# Substitutions in a minibinder against a Dyadobacter DUF3872 protein

The target is a DUF3872 domain-containing protein from the bacterial genus Dyadobacter.

Target sequence: MRTLPIAILSMILLAFSCNDHVIPDSQLSIRTLPFEYVDTTTIFRIQVEDQGNKPVREHGIVYTAYFRGVGNHNLNPTIEDNKIRFDNALMLGINQFAYTKDFINGRTFFYYRAYAILDDGSIVYGNRINFTV

Its binding site consists mostly of loops, which supply the stretch from F67 to N72 along with K101, N105, G106 and R107. Strands add Y63, Y66 and N82.

The binder is a helical miniprotein of 83 residues.

Starting sequence: NEEEERFRAPTEEEIEEIIEKYAGGLPEEFKERARELLRSVGELNAREVKQAFIELYYQAQSDEEKQAVGKIYDKVFQEFQLQ

Folding the sequences together gives this model.
Amino acid sequence: MRTLPIAILSMILLAFSCNDHVIPDSQLSIRTLPFEYVDTTTIFRIQVEDQGNKPVREHGIVYTAYFRGVGNHNLNPTIEDNKIRFDNALMLGINQFAYTKDFINGRTFFYYRAYAILDDGSIVYGNRINFTV
Amino acid sequence: NEEEERFRAPTEEEIEEIIEKYAGGLPEEFKERARELLRSVGELNAREVKQAFIELYYQAQSDEEKQAVGKIYDKVFQEFQLQ
């Protein structure tokens, strides 16, 4: 009842469906935009310029902040520094995320950038923005 | 309103984790001042906590101690503030 040609064709199709299609890796590209205040809420803004071909596991803002009187500032915050994670998905184009805690909280010098951790564990950062209060 | 904002008191285990992470190589006298401050945060409002950290910051003897104060300060407001 079942014919050998069908089984052979299925095996050939499975083998061909495993053929490697060389698609260049598209890299997630994110840009950190200046935050804005809406009332007492800080609105962080992250632009996705290229969504890439790897899923984003986690994203948000990393930052360092200093009171006056410290001379040696870390200008390039990483996920080992202060981290604000956002739960809403990161989508192509401009994304806005509300942060209801006091971001400034008495500090004077700030260095921040967007971050994303991909499913493969790699980390992508946006450009650094620095400002003084 | 900073006078209405409160904190969960860190446990002794949490305090030691914070000290080890941010001040592990620093003088014991500094670490003990930071522990004392951390033990008190549950009894203070946000204005009082901020002032206590600013005082510890200016007492610090080195840039490394000042950096540690800043990191501990951020940790407290990010993870222990109730509002």

At the start, the binder meets the site with K50, I54 and Y57 on helix 3 and with K66, Q67, Y73, D74, F77 and Q78 on helix 4. Each variant is made from the incumbent, the best design so far, and compared with it. All structures and changes in binding come from computation, not from laboratory measurement.

## Variant 1: F to L at position 77

With F to L at position 77, the design ranks far worse than the start. The binder's F77, on helix 4, rests against the target's N105, whereas the leucine variant cannot be placed on the target with confidence. Leucine is hydrophobic too, so the flat ring may be what matters.

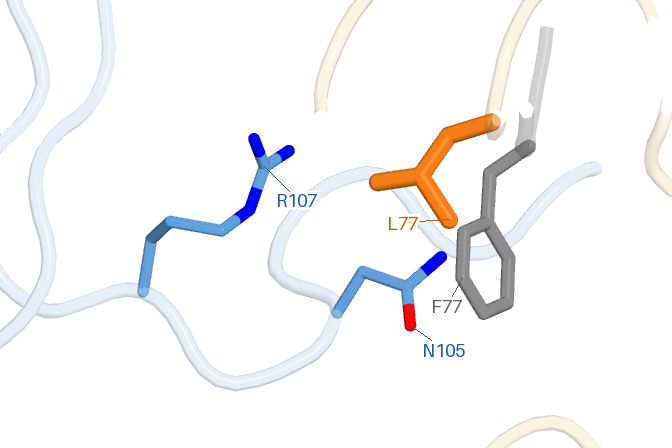
F to L at position 77, with the old side chain in gray, the new one in orange and target residues N105 and R107 in blue. Here and below, any dashes link polar atoms that lie close in one sampled model; some don't hold up in repeat predictions, and the text doesn't count them.

## Variant 2: E to A at position 17

E to A at position 17 is predicted to improve binding, and this variant becomes the incumbent. The position lies on helix 1, where neither residue makes lasting contact with the target. Elsewhere, the binder's I54 loses its packing against the target's F67. Alanine generally favors helices, but the contacts do not explain the gain.

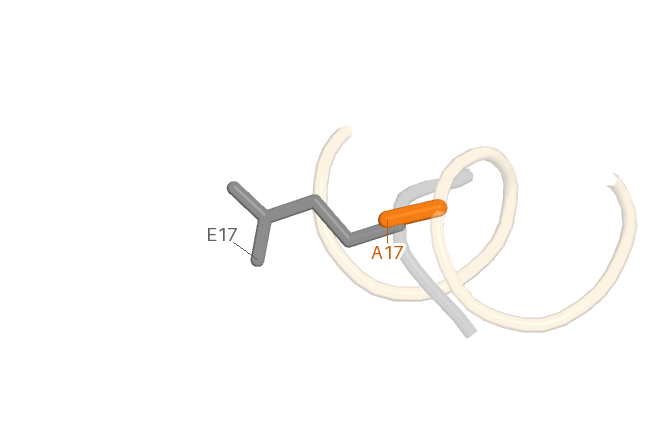
E to A at position 17, with no target residue near enough to draw.

## Variant 3: F to L at position 77, alongside A17

Repeated on the new incumbent, F to L at position 77 again ranks far worse. The ring that lay against the target's N105 is gone, and no reliable binding mode emerges. Carrying A17 does not make leucine tolerable here.

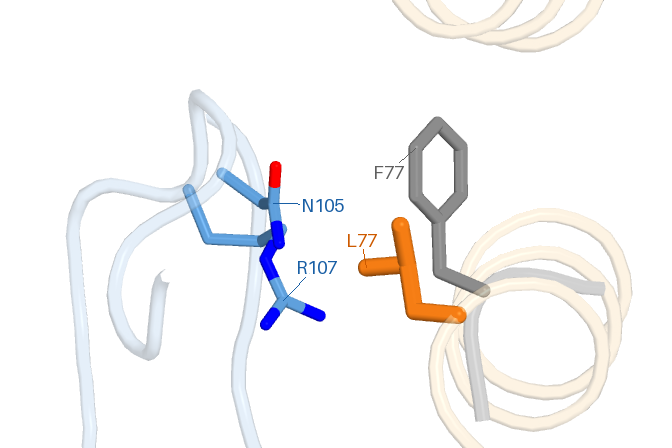
F to L at position 77, beside the target's N105 and R107.

## Variant 4: Y to K at position 73

Y to K at position 73 makes predicted binding far weaker. On helix 4, Y73 packs against the target's F67, N105 and R107 and hydrogen-bonds to the backbone of N105. With lysine, the binder's placement is uncertain. A flexible, positive chain probably replaces a broad ring poorly, especially beside an arginine.

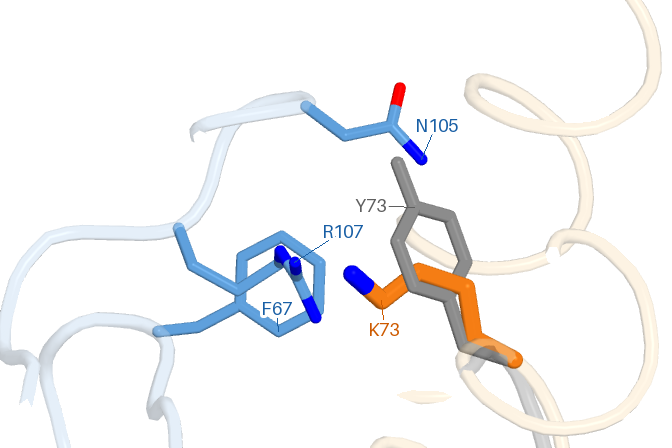
Y to K at position 73, overlaid on the earlier design's pose, with the target's F67, N105 and R107.

## Variant 5: F to N at position 77

The variant with F to N at position 77 scores far below the incumbent. Asparagine could in principle hydrogen-bond to the target's N105, which the phenylalanine lies against, but no dependable complex is predicted. A small amide seems unable to stand in for the ring's surface.

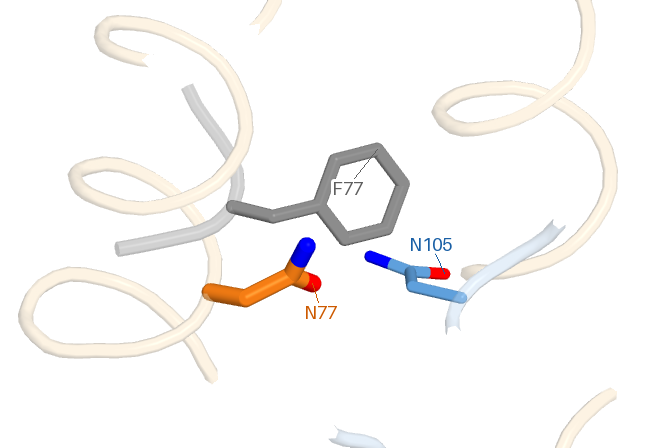
F to N at position 77, next to the target's N105.

## Variant 6: K to M at position 66

K to M at position 66 is predicted to destabilize the complex severely. K66, on helix 4, leans on the target's V70, while the methionine variant has no clear docking position. Methionine ought to suit a valine neighbor, so that contact does not explain the loss. Lysine's charge may matter in some less direct way.

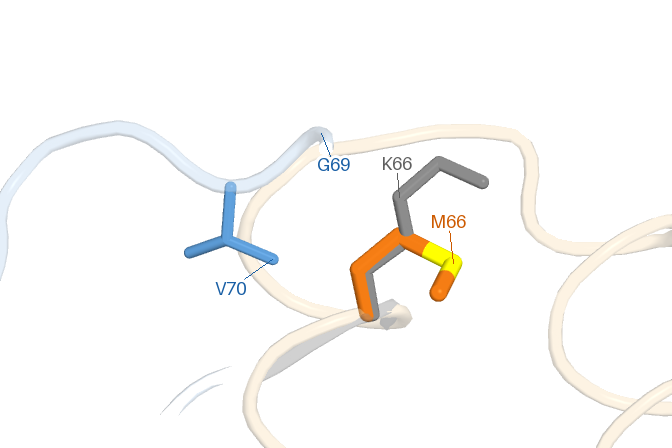
K to M at position 66, superimposed on the earlier design's pose, with the target's G69 and V70.

## Variant 7: Y to M at position 73

Y to M at position 73 ranks far worse. Tyrosine nestles among the target's F67, N105 and R107, but methionine leaves the binder's position in doubt. Since this neutral chain also fails, lysine's charge is unlikely to be the whole story. Both replacements lack the ring and its hydroxyl.

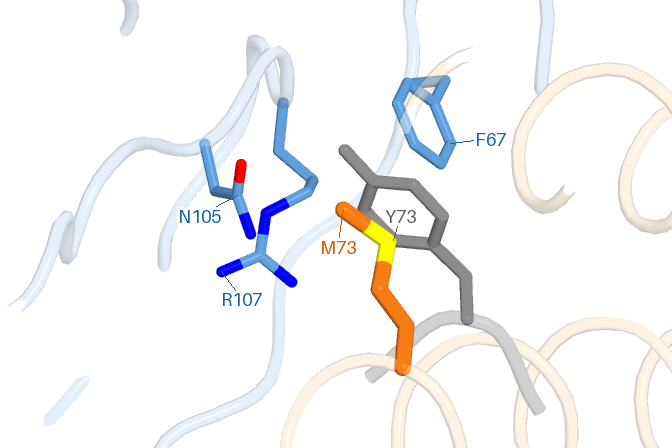
Y to M at position 73, among the target's F67, N105 and R107.

## Variant 8: K to Y at position 50

After K to Y at position 50, predicted binding is much weaker. K50 reaches from helix 3 to touch and hydrogen-bond with the target's N105. Tyrosine yields no trustworthy arrangement, perhaps because a rigid ring cannot position a hydrogen-bond donor as lysine does.

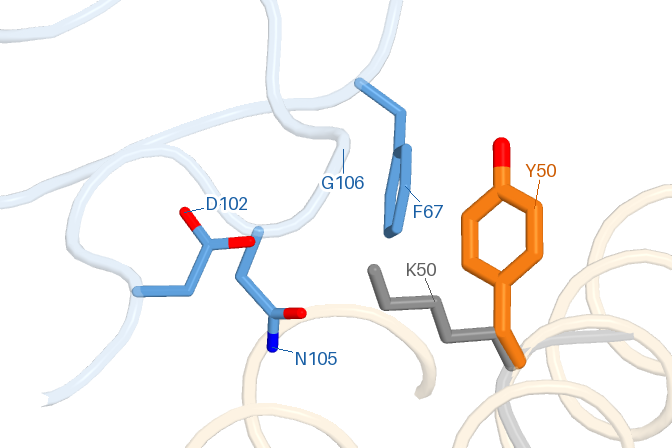
K to Y at position 50, overlaid on the earlier design's pose, with the target's F67, D102, N105 and G106.

## Variant 9: F to W at position 77

F to W at position 77 is predicted to impair binding greatly. Tryptophan keeps the packing against the target's N105, but the contacts of helix 3 change. The binder's Y57 stops packing against the target's R68 and loses hydrogen bonds to the target backbone at R68 and V70. The binder's Y58 takes over the R68 contacts, and its I54 regains the target's F67. The larger ring may disturb the fit across the interface, so being aromatic appears insufficient.

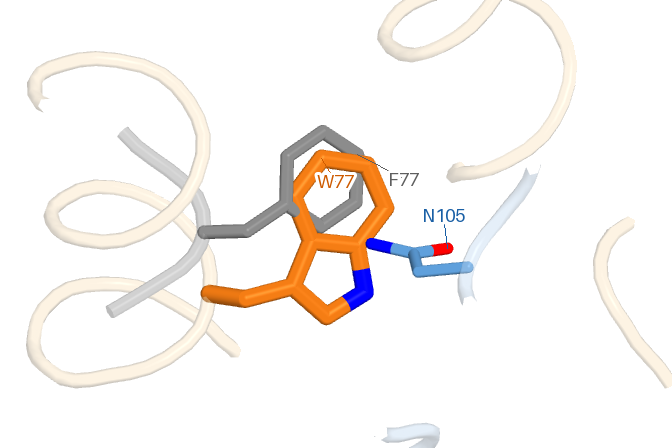
F to W at position 77, shown with the target's N105.

## Variant 10: K to S at position 50

K to S at position 50 scores far below the incumbent. Lysine's hydrogen bond and packing with the target's N105 give way to a poorly defined complex. Serine is probably too short to reach. Together with the tyrosine result, this suggests a need for a long, flexible donor, possibly a positively charged one.

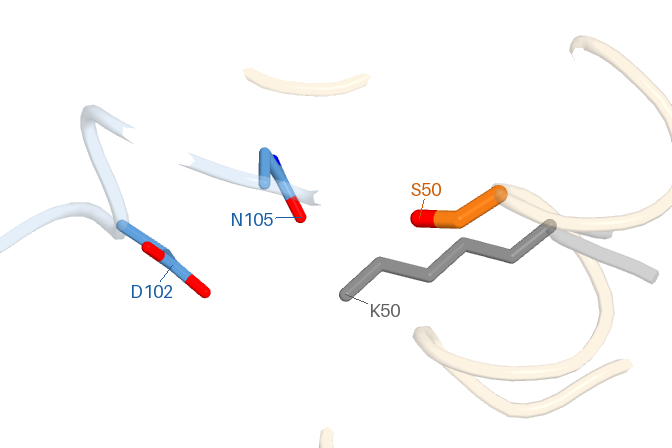
K to S at position 50, near the target's D102 and N105.

## Variant 11: D to G at position 74

With D to G at position 74, the complex is predicted to be far less stable. D74, on helix 4, forms a salt bridge with the target's R107 and both touches and hydrogen-bonds to its N82. Glycine only grazes these residues and the target's Y63, and the binder shifts.

New contacts link the binder's K71 to the target's D81 and N82, and the binder's Q78 to the target backbone at K83. Meanwhile, the binder's K50 no longer packs against the target's N105, and Y57 on the same helix loses its packing with the target's F67 and its hydrogen bond to the target backbone at R68. The aspartate seems to hold the binder in register.

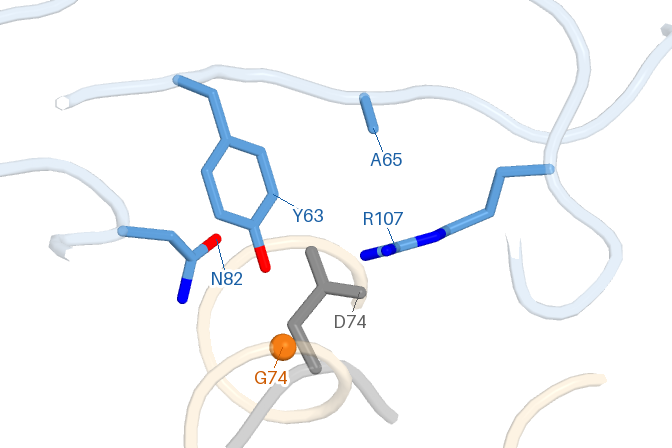
D to G at position 74, with the target's Y63, A65, N82 and R107.

## Variant 12: F to S at position 77

F to S at position 77 ranks far worse. Serine offers little surface to replace the ring against the target's N105, and the prediction finds no convincing placement. With smaller and larger replacements alike faring badly, the position appears to depend on phenylalanine's particular size and shape.

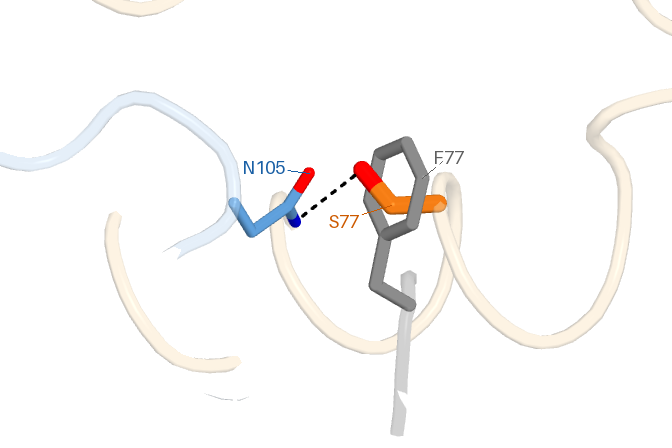
F to S at position 77, beside the target's N105.

## Variant 13: I to Y at position 54

I to Y at position 54 makes predicted binding far stronger, and the incumbent now carries both A17 and Y54. Isoleucine, on helix 3, only brushes the target's F67, whereas tyrosine packs against it. The backbone of the binder's G70 also gains a hydrogen bond to the target's R107. The longer aromatic side chain plausibly closes a gap and lets ring meet ring.

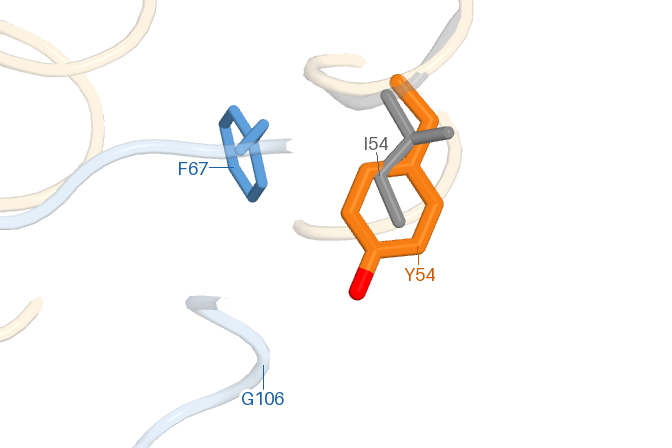
I to Y at position 54, with the target's F67 and G106.

## Variant 14: Q to D at position 78

Q to D at position 78 scores far below the new incumbent. Q78, on helix 4, hydrogen-bonds to the target's Y63 and, through its own backbone, to the target's K101. Aspartate keeps only the backbone bond, and the link from the binder's G70 to the target's R107 also disappears. Both its shorter reach and its charge could contribute.

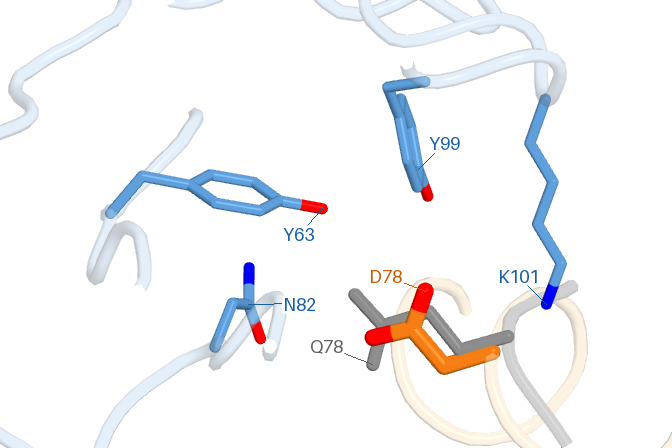
Q to D at position 78, near the target's Y63, N82, Y99 and K101.

## Variant 15: D to N at position 74

D to N at position 74 is predicted to impair binding severely. Aspartate engages the target's N82 and R107, while asparagine leaves the binding mode unresolved. The two are nearly the same size, so this result, like that for glycine, points to the importance of a negative charge facing the arginine.

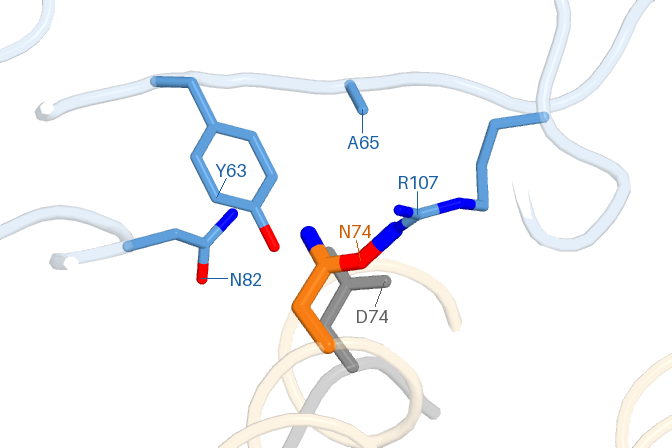
D to N at position 74, with the target's Y63, A65, N82 and R107.

## Variant 16: Q to E at position 78

Q to E at position 78 ranks worse, and the incumbent stays. Glutamate keeps the backbone bond to the target's K101 and adds a salt bridge with it. However, the hydrogen bond to the target's Y63 is lost, as is the one between the binder's G70 and the target's R107. Its length or salt bridge may explain why it costs less than aspartate, but the neutral amide seems to suit the site better than either acid.

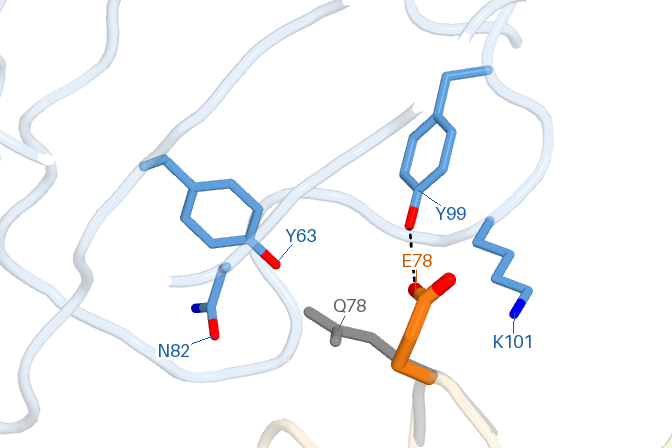
Q to E at position 78, beside the target's Y63, N82, Y99 and K101.

## The best design: E to A at position 17 and I to Y at position 54

Variant 13 is the best overall. It ranks far better than the start, and its interface is predicted with confidence.

Final sequence: NEEEERFRAPTEEEIEAIIEKYAGGLPEEFKERARELLRSVGELNAREVKQAFYELYYQAQSDEEKQAVGKIYDKVFQEFQLQ

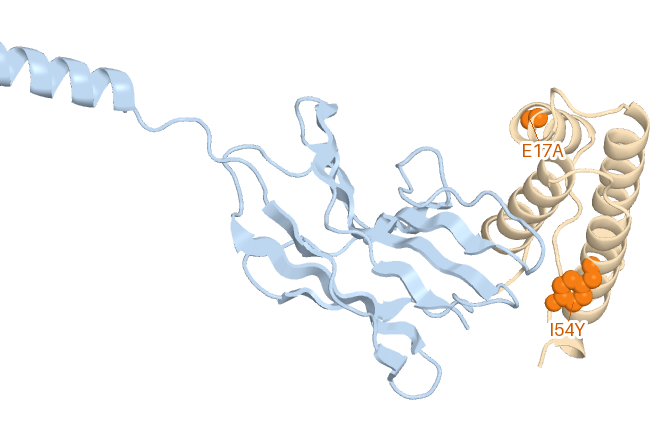
The final complex, with the target in pale blue, the binder in pale orange and the substituted side chains A17 and Y54 as orange spheres.

## What this target wants from a binder

The predictions favor aromatic side chains against the target's loops: tyrosine at binder position 54 against F67, tyrosine at 73 among F67, N105 and R107, and phenylalanine at 77 against N105. Around these, they favor specific polar partners: aspartate at 74 for the target's R107 and N82, lysine at 50 for its N105, and glutamine at 78 for its Y63.

Lysine is preferred to methionine at binder position 66, and alanine to glutamate at 17, though the contacts explain neither preference. The binder's Y57 and Q67 also hold the loop around the target's V70, but no variant tests them.

The predictions argue against removing the rings at 73 and 77, enlarging 77 to tryptophan, placing serine or tyrosine at 50, neutralizing 74, or making 78 acidic. Even conservative substitutions at these established contacts are costly, while the large predicted gain comes from giving a loosely touching position an aromatic side chain that reaches the target.